Biochemist: A lone cysteine sits in a loop at the site we are considering on a bacterial DUF2442 domain-containing protein.

The target's sequence is: MRLVRIREARPLNDYRVQLTLTDGRVVERDLVPLLAGPVFEEIRNDEARFREMRVEGGTLVWPTGADLCPDVLIWGGLPPSDAASDAA

The starting minibinder, 69 residues long, is: NPISEYEFEELMREVYRALQRKDYGEIRRLARRYLSESDVDELMAFYRRNGGKPALALNELRHLIRRSQ

Computed backbone of the complex, before any changes:
Amino acid sequence: MRLVRIREARPLNDYRVQLTLTDGRVVERDLVPLLAGPVFEEIRNDEARFREMRVEGGTLVWPTGADLCPDVLIWGGLPPSDAASDAA
Amino acid sequence: NPISEYEFEELMREVYRALQRKDYGEIRRLARRYLSESDVDELMAFYRRNGGKPALALNELRHLIRRSQ
Repeated sequence: MRLVRIREARPLNDYRVQLTLTDGRVVERDLVPLLAGPVFEEIRNDEARFREMRVEGGTLVWPTGADLCPDVLIWGGLPPSDAASDAA
Repeated sequence: NPISEYEFEELMREVYRALQRKDYGEIRRLARRYLSESDVDELMAFYRRNGGKPALALNELRHLIRRSQ
């Protein structure tokens, strides 16, 4: 039972973000490919809006109500199938 | 009906695997656990319109579920 989630997020330039994970890892992600659809329209068109991200419930949430799936942010999809170890 | 975080994680895993297999019937069946038929149609339209990318479909599924609560 190891749910890896977002503990902290620091917005960077060009719609990138530095994520500190609950397992201690620090990773950087390009969010441009993920900001699709009407819910993200304001965010992808305005870096000031992008920077208003907060961590809630272990993932990224914006004041517009948009959020992202934490597993997509952390793993690009599914988490590793082994619950007892990391798949680095 | 509110979805627990555990149920949500299980759903994401199942849907992602079904997307990998292009098993659209299974995707619809899984999404229908929590979404109306019209919301499932919206999910699948979004998926196709945005290049058939599993990661984007998962984010949209998450949005639709949160909206329905």

What surrounds that cysteine?

Structural biologist: The target's Cys69 follows Asp67 and Leu68 and leads into a helix bearing Pro70, Asp71 and Val72. All the structures and binding outcomes we discuss are computed, and none has been measured.

Biochemist: Give me a verdict on H63Q, in the binder's fourth helix: tighter, looser or the same?

Structural biologist: The starting design cannot be placed reliably on the target, so His63 has no assignable partners. Predicted binding is about the same. Placement stays uncertain with glutamine, and the starting design stands.

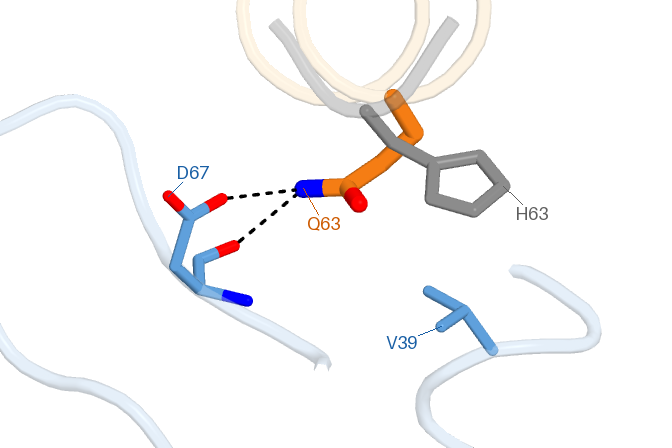
H63Q is shown with the old side chain in gray, the new one in orange, and target Val39 and Asp67 in blue. In every panel, a dashed line is a polar contact in that particular model; the discussion ignores those that don't recur across predictions.

Biochemist: Is R62E, next door, a gain-of-affinity substitution?

Structural biologist: Arg62's partners are equally uncertain. No, it reduces predicted affinity. Reversing the charge may be unfavorable, but there is no trustworthy structure to show why.

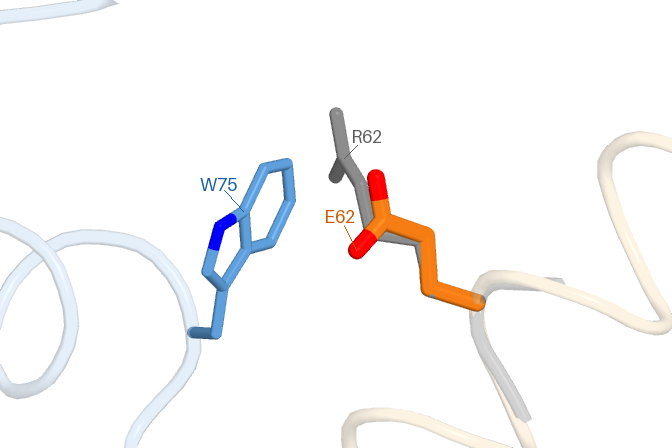
R62E is shown with target Trp75, the old binder laid onto the new pose.

Biochemist: If we introduce L56V, in the same helix, should we expect improvement?

Structural biologist: Leu56 also lacks reliable contacts. No, expect no meaningful change. Valine rests against target Ala36, but the substitution is not kept.

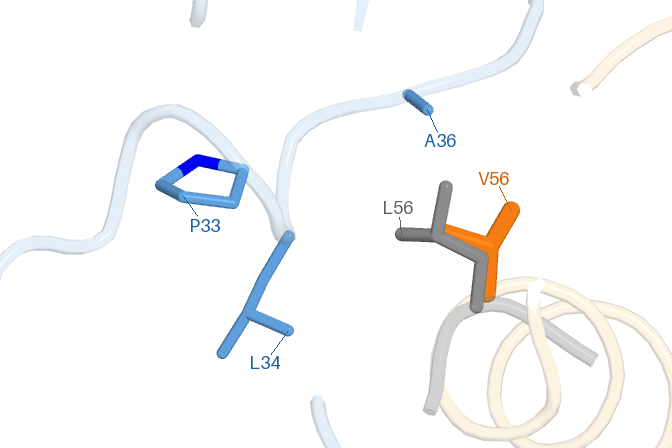
L56V is shown with target Pro33, Leu34 and Ala36.

Biochemist: What is the verdict on F8A, in the first helix?

Structural biologist: Phe8 has no contacts I can trust. Predicted binding is tighter, making this the best design so far. Alanine makes no consistent target contact, so perhaps removing the bulky ring helps the binder settle, though that is an inference.

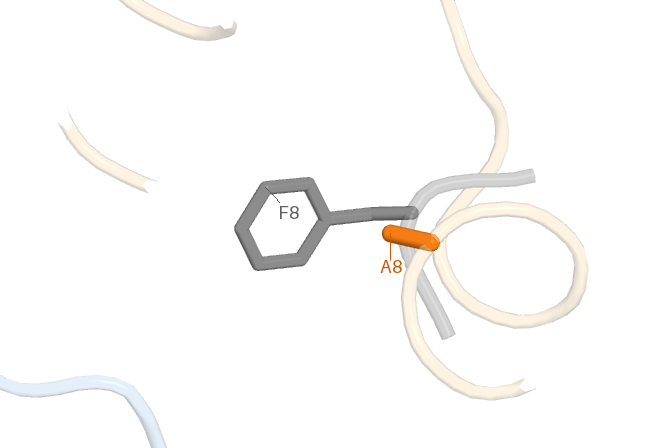
F8A is shown with no target residue close enough to draw.

Biochemist: Building on that, does Y6E/E14Q/R62H gain affinity?

Structural biologist: In the first helix, Tyr6 lies against target Leu3, while Glu14 has no regular partner. Arg62 forms a salt bridge with target Asp67 and touches Cys69 and Pro70. Yes, predicted affinity improves, and all three carry forward. Glu6 only grazes target Leu3, Gln14 stays uninvolved, and binder Glu9 gains contact with target Trp75. His62 hydrogen-bonds to target Asp67 and fits against Leu68, Cys69 and Pro70. Its compact ring may suit that loop, but this step cannot separate the substitutions.

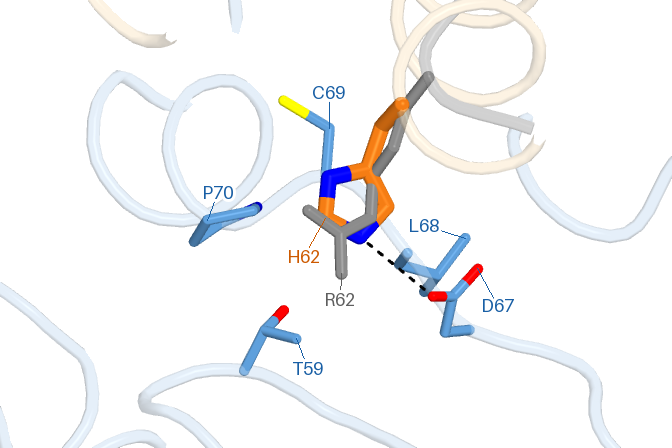
R62H is shown with target Thr59, Asp67, Leu68, Cys69 and Pro70.

Biochemist: Should we expect M12Y/N59Y/R66H to improve the binder?

Structural biologist: Met12, in the first helix, touches target Cys69 and Trp75. In the fourth, Asn59 meets target Leu68 and hydrogen-bonds to the Cys69 backbone, while Arg66 forms a salt bridge with target Asp67. No, expect a large decline. The binder no longer docks convincingly. The tyrosines may crowd the interface, and histidine is a poor replacement in a salt bridge, but the blame cannot be apportioned.

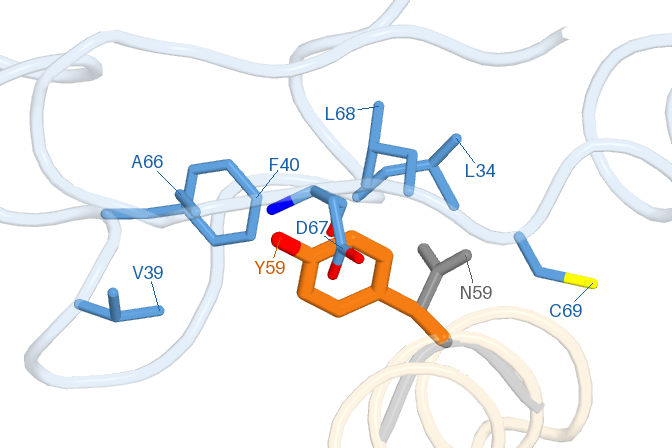
N59Y is shown with target residues including Leu34, Leu68 and Cys69, the variant laid onto the earlier design's pose.

Biochemist: Tighter, looser or the same with E9D?

Structural biologist: Glu9, in the first helix, contacts target Leu3, Trp75 and the similarly charged Asp71. The prediction is tighter, and the substitution stays. Asp9 just brushes target Leu3 and Arg5. Binder Ala55 and Asn59 gain target Val72, Arg13 shifts from target Trp75 to Leu78, and Tyr16 loses target Pro79. The shorter side chain may ease crowding or repulsion, letting the interface resettle.

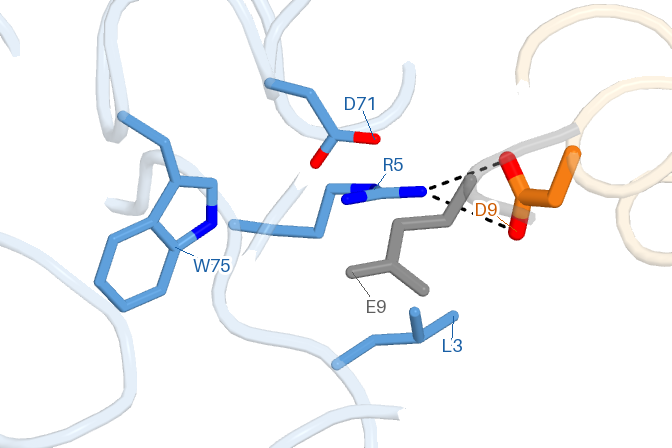
E9D is shown with target Leu3, Arg5, Asp71 and Trp75.

Biochemist: Is K53D a gain-of-affinity substitution?

Structural biologist: Lys53 sits in a binder loop without lasting target contact. No, predicted affinity falls sharply. Aspartate finds no partner either. Binder Met12 loses target Cys69 while Leu58 gains it, and Asp9 settles against target Leu3. Those shifts do not readily explain so large a loss.

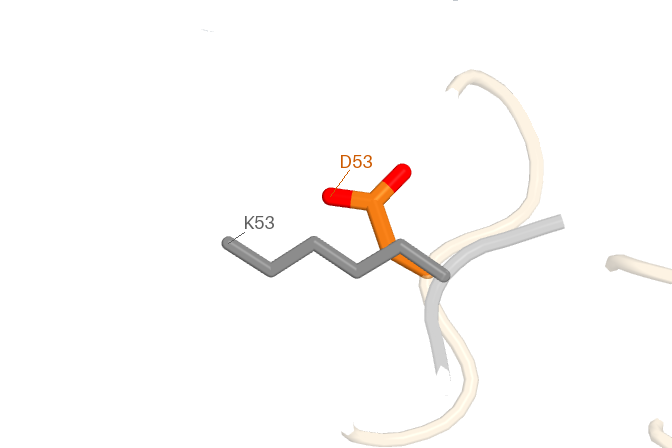
K53D is shown with no target residue near enough to include.

Biochemist: If we introduce A8R/R29E/E60Q, should the binder improve?

Structural biologist: Ala8, Arg29 and Glu60, in the first, second and fourth helices, have no consistent target partners. No, expect essentially no change. Arg8 approaches the likewise positive target Arg5, and the other two remain uninvolved. Binder His62 loses its hydrogen bond to target Asp67, while His63 gains packing there. These effects may be small or may cancel, and the set is not kept.

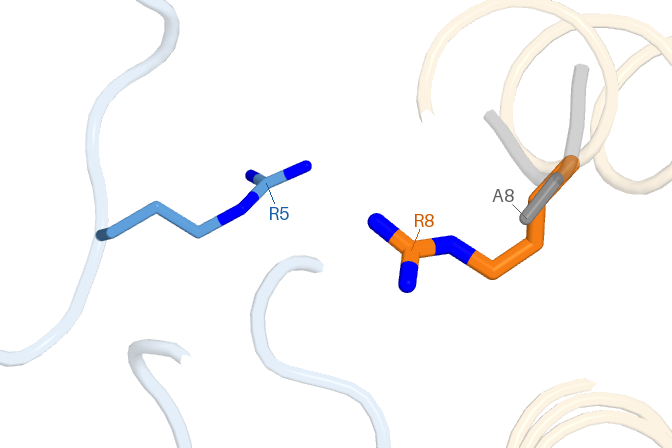
A8R is shown with target Arg5.

Biochemist: Your verdict on N50L, in the third helix?

Structural biologist: Asn50 lightly touches target Ala36 and Gly37. Binding is predicted to be looser. Leucine holds no contact there, and binder Phe46 loses target Ala36. His62 again gives up its hydrogen bond to target Asp67 as His63 leans in. The substitution may disturb how the third helix sits, with no new hydrophobic contact from leucine in return.

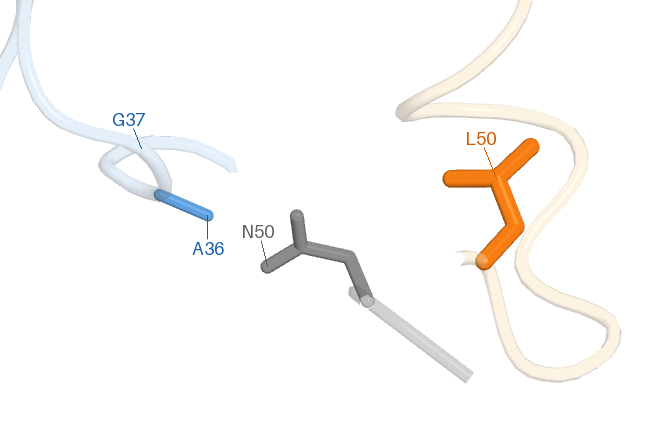
N50L is shown with target Ala36 and Gly37.

Biochemist: Does F46L/L56Y/N59L raise affinity?

Structural biologist: Phe46 covers target Ala36 and Gly37, and Leu56 meets target Leu34 and Ala36. Asn59 touches target Leu68 and Val72 and bonds to the Cys69 backbone. No, predicted affinity drops steeply, and no dependable arrangement remains. Leucine's side chain cannot make asparagine's hydrogen bond, though either of the other shape changes could also be responsible.

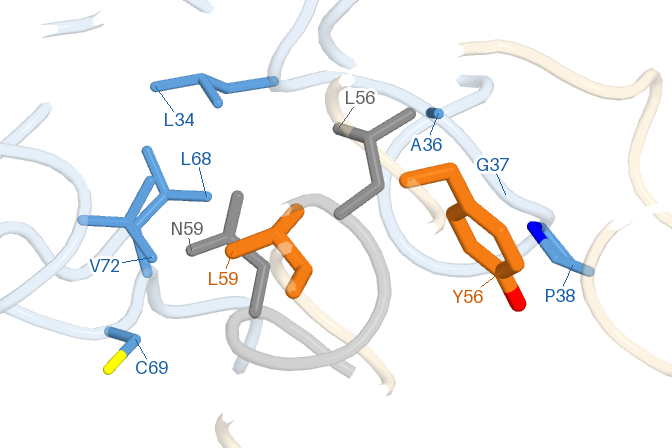
N59L and L56Y are shown with target residues including Leu34, Ala36, Leu68, Cys69 and Val72.

Biochemist: Would you expect improvement from Y16L/R17I/H63N?

Structural biologist: Tyr16 and Arg17, in the first helix, both lie against target Leu78, with the tyrosine also reaching Gly77. His63 hydrogen-bonds to target Asp67. No, expect a severe decline. The binder's placement becomes uncertain, possibly because its hold on two separate target loops changes at once.

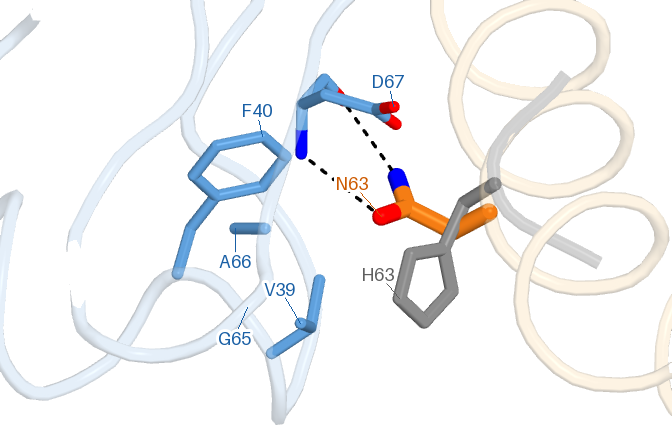
H63N is shown with target Val39, Phe40, Gly65, Ala66 and Asp67.

Biochemist: Is H62R on its own tighter, looser or the same?

Structural biologist: His62 hydrogen-bonds to target Asp67 and nestles against Leu68, Cys69 and Pro70. Predicted binding is much looser. Arginine makes a salt bridge with target Asp67, touches Cys69 and bonds to the Leu68 backbone. However, binder Met12 loses target Cys69, and Asn59 loses target Val72. I infer that the ring's fit matters more here than a full positive charge.

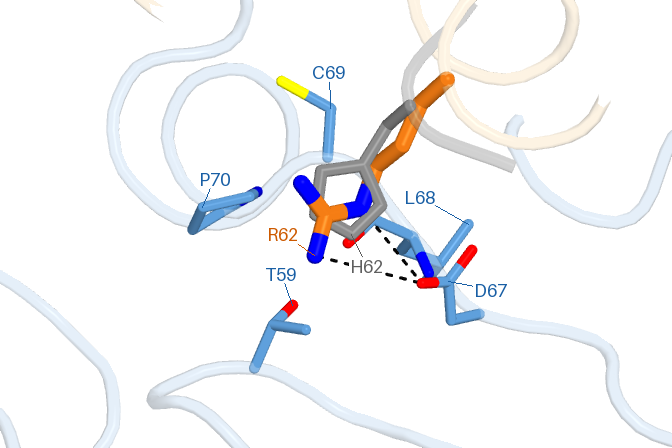
H62R is shown with target Thr59, Asp67, Leu68, Cys69 and Pro70.

Biochemist: Is N1S a gain-of-affinity substitution?

Structural biologist: Asn1, at the binder's amino terminus, has no persistent target contact. Yes, computed affinity improves, giving the best design so far. Serine has no partner either, so the contacts leave this gain unexplained.

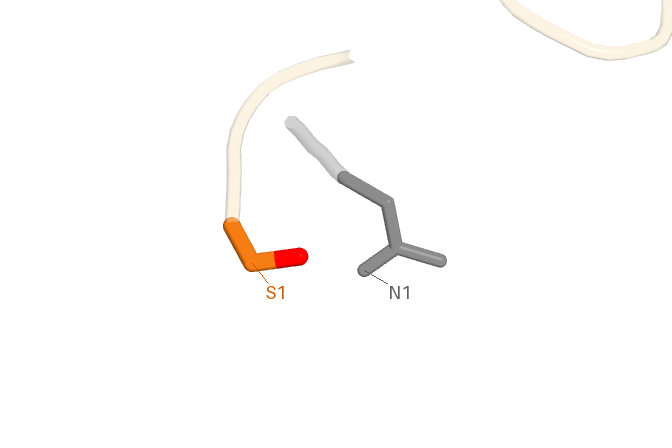
N1S is shown with the old binder laid onto the new pose and no target residue close enough to draw.

Biochemist: Should we expect a better binder from R17M/H62K/H63R?

Structural biologist: Arg17 touches target Leu78. Both histidines hydrogen-bond to target Asp67, and His62 lies along the target from there to Pro70. No, expect a large decline, with no reliable docking. Long, flexible cations may be poor substitutes for the rings, although R17M could contribute too.

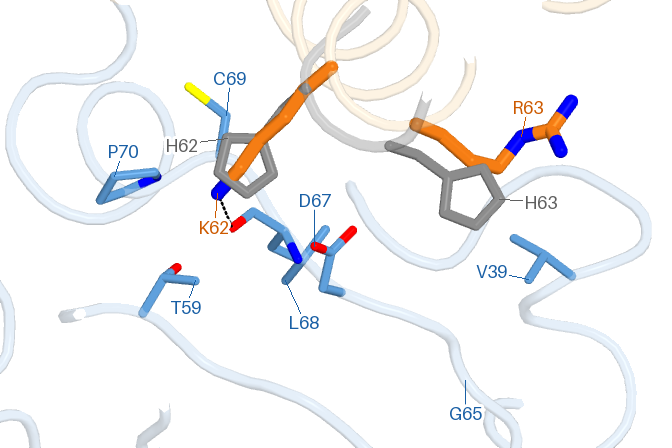
H62K and H63R are shown with target residues including Val39, Asp67, Leu68, Cys69 and Pro70.

Biochemist: Give me a verdict on V15A/L19M/K22R/E60Q.

Structural biologist: Val15 and Leu19 in the first helix, Lys22 in a loop and Glu60 in the fourth helix all lack regular target contacts. Predicted binding is tighter, and all four are kept. The replacements stay out of the interface too, but binder Leu58 gains packing with target Cys69, and His63 with target Asp67. The helices may sit together differently, though no single substitution can take the credit.

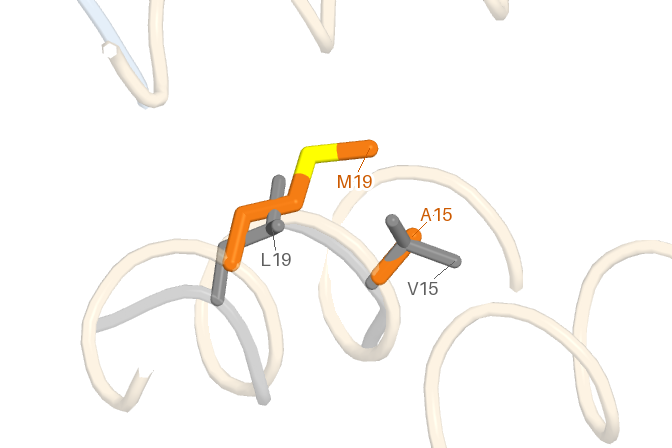
V15A and L19M are shown with no target residue near enough to draw.

Biochemist: In this new background, does H62R increase affinity?

Structural biologist: His62 still bonds to target Asp67 and touches Leu68, Cys69 and Pro70. No, it greatly reduces predicted affinity. Arginine pairs with target Asp67 and touches Cys69 but again misses Pro70. Binder His63 gains target Val39, while Leu58 and Asn59 both lose target Val72. The longer side chain probably unsettles the neighboring packing.

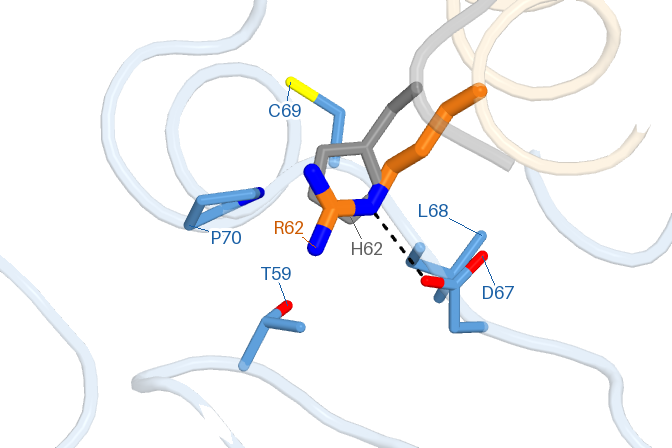
H62R is shown in this background with target Thr59 and Asp67 through Pro70.

Biochemist: Which design comes out best overall?

Structural biologist: The one carrying N1S/Y6E/F8A/E9D/E14Q/V15A/L19M/K22R/E60Q/R62H. It is predicted to bind far better than the start, with a confidently modelled interface.

Its sequence is: SPISEEEADELMRQAYRAMQRRDYGEIRRLARRYLSESDVDELMAFYRRNGGKPALALNQLHHLIRRSQ

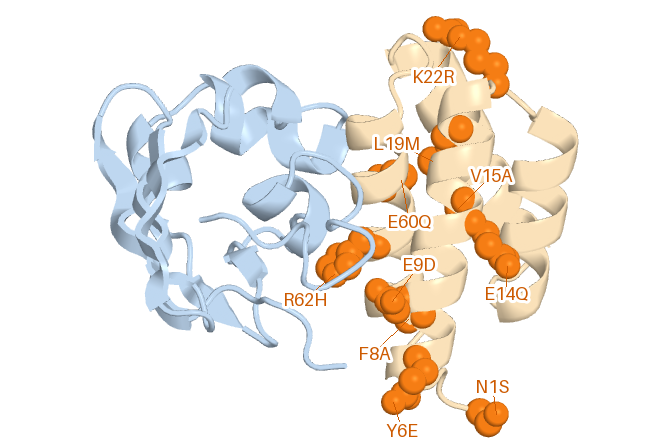
The final complex is shown with the target in pale blue, the binder in pale orange, and side chains that differ from the start as orange spheres.

Biochemist: So what does this target want from a binder?

Structural biologist: The predictions favor a fourth helix fitted closely against target Asp67 through Val72. The clearest preference is for histidine at binder position 62, combining a hydrogen bond with compact packing. Around it, they favor Asn59 bonding to the target backbone, His63 bonding to target Asp67, and Arg66 pairing with target Glu56. Nonpolar Ala55 and Leu58 meet target Val72, Met12 meets target Cys69, and Phe46 and Leu56 cover the patch around target Ala36. The large side chains of Arg13, Tyr16 and Arg17 gather at target Leu78. Most of these assignments rest on contacts or grouped substitutions, so they are less certain.

The predictions also favor alanine over phenylalanine at binder position 8 and the shorter acid at 9, even though it still ends up near target Asp71. They disfavor arginine at 62 despite its salt bridge, leucine at 50, aspartate at 53, and the combined replacements that disturb Asn59 or the histidine pair.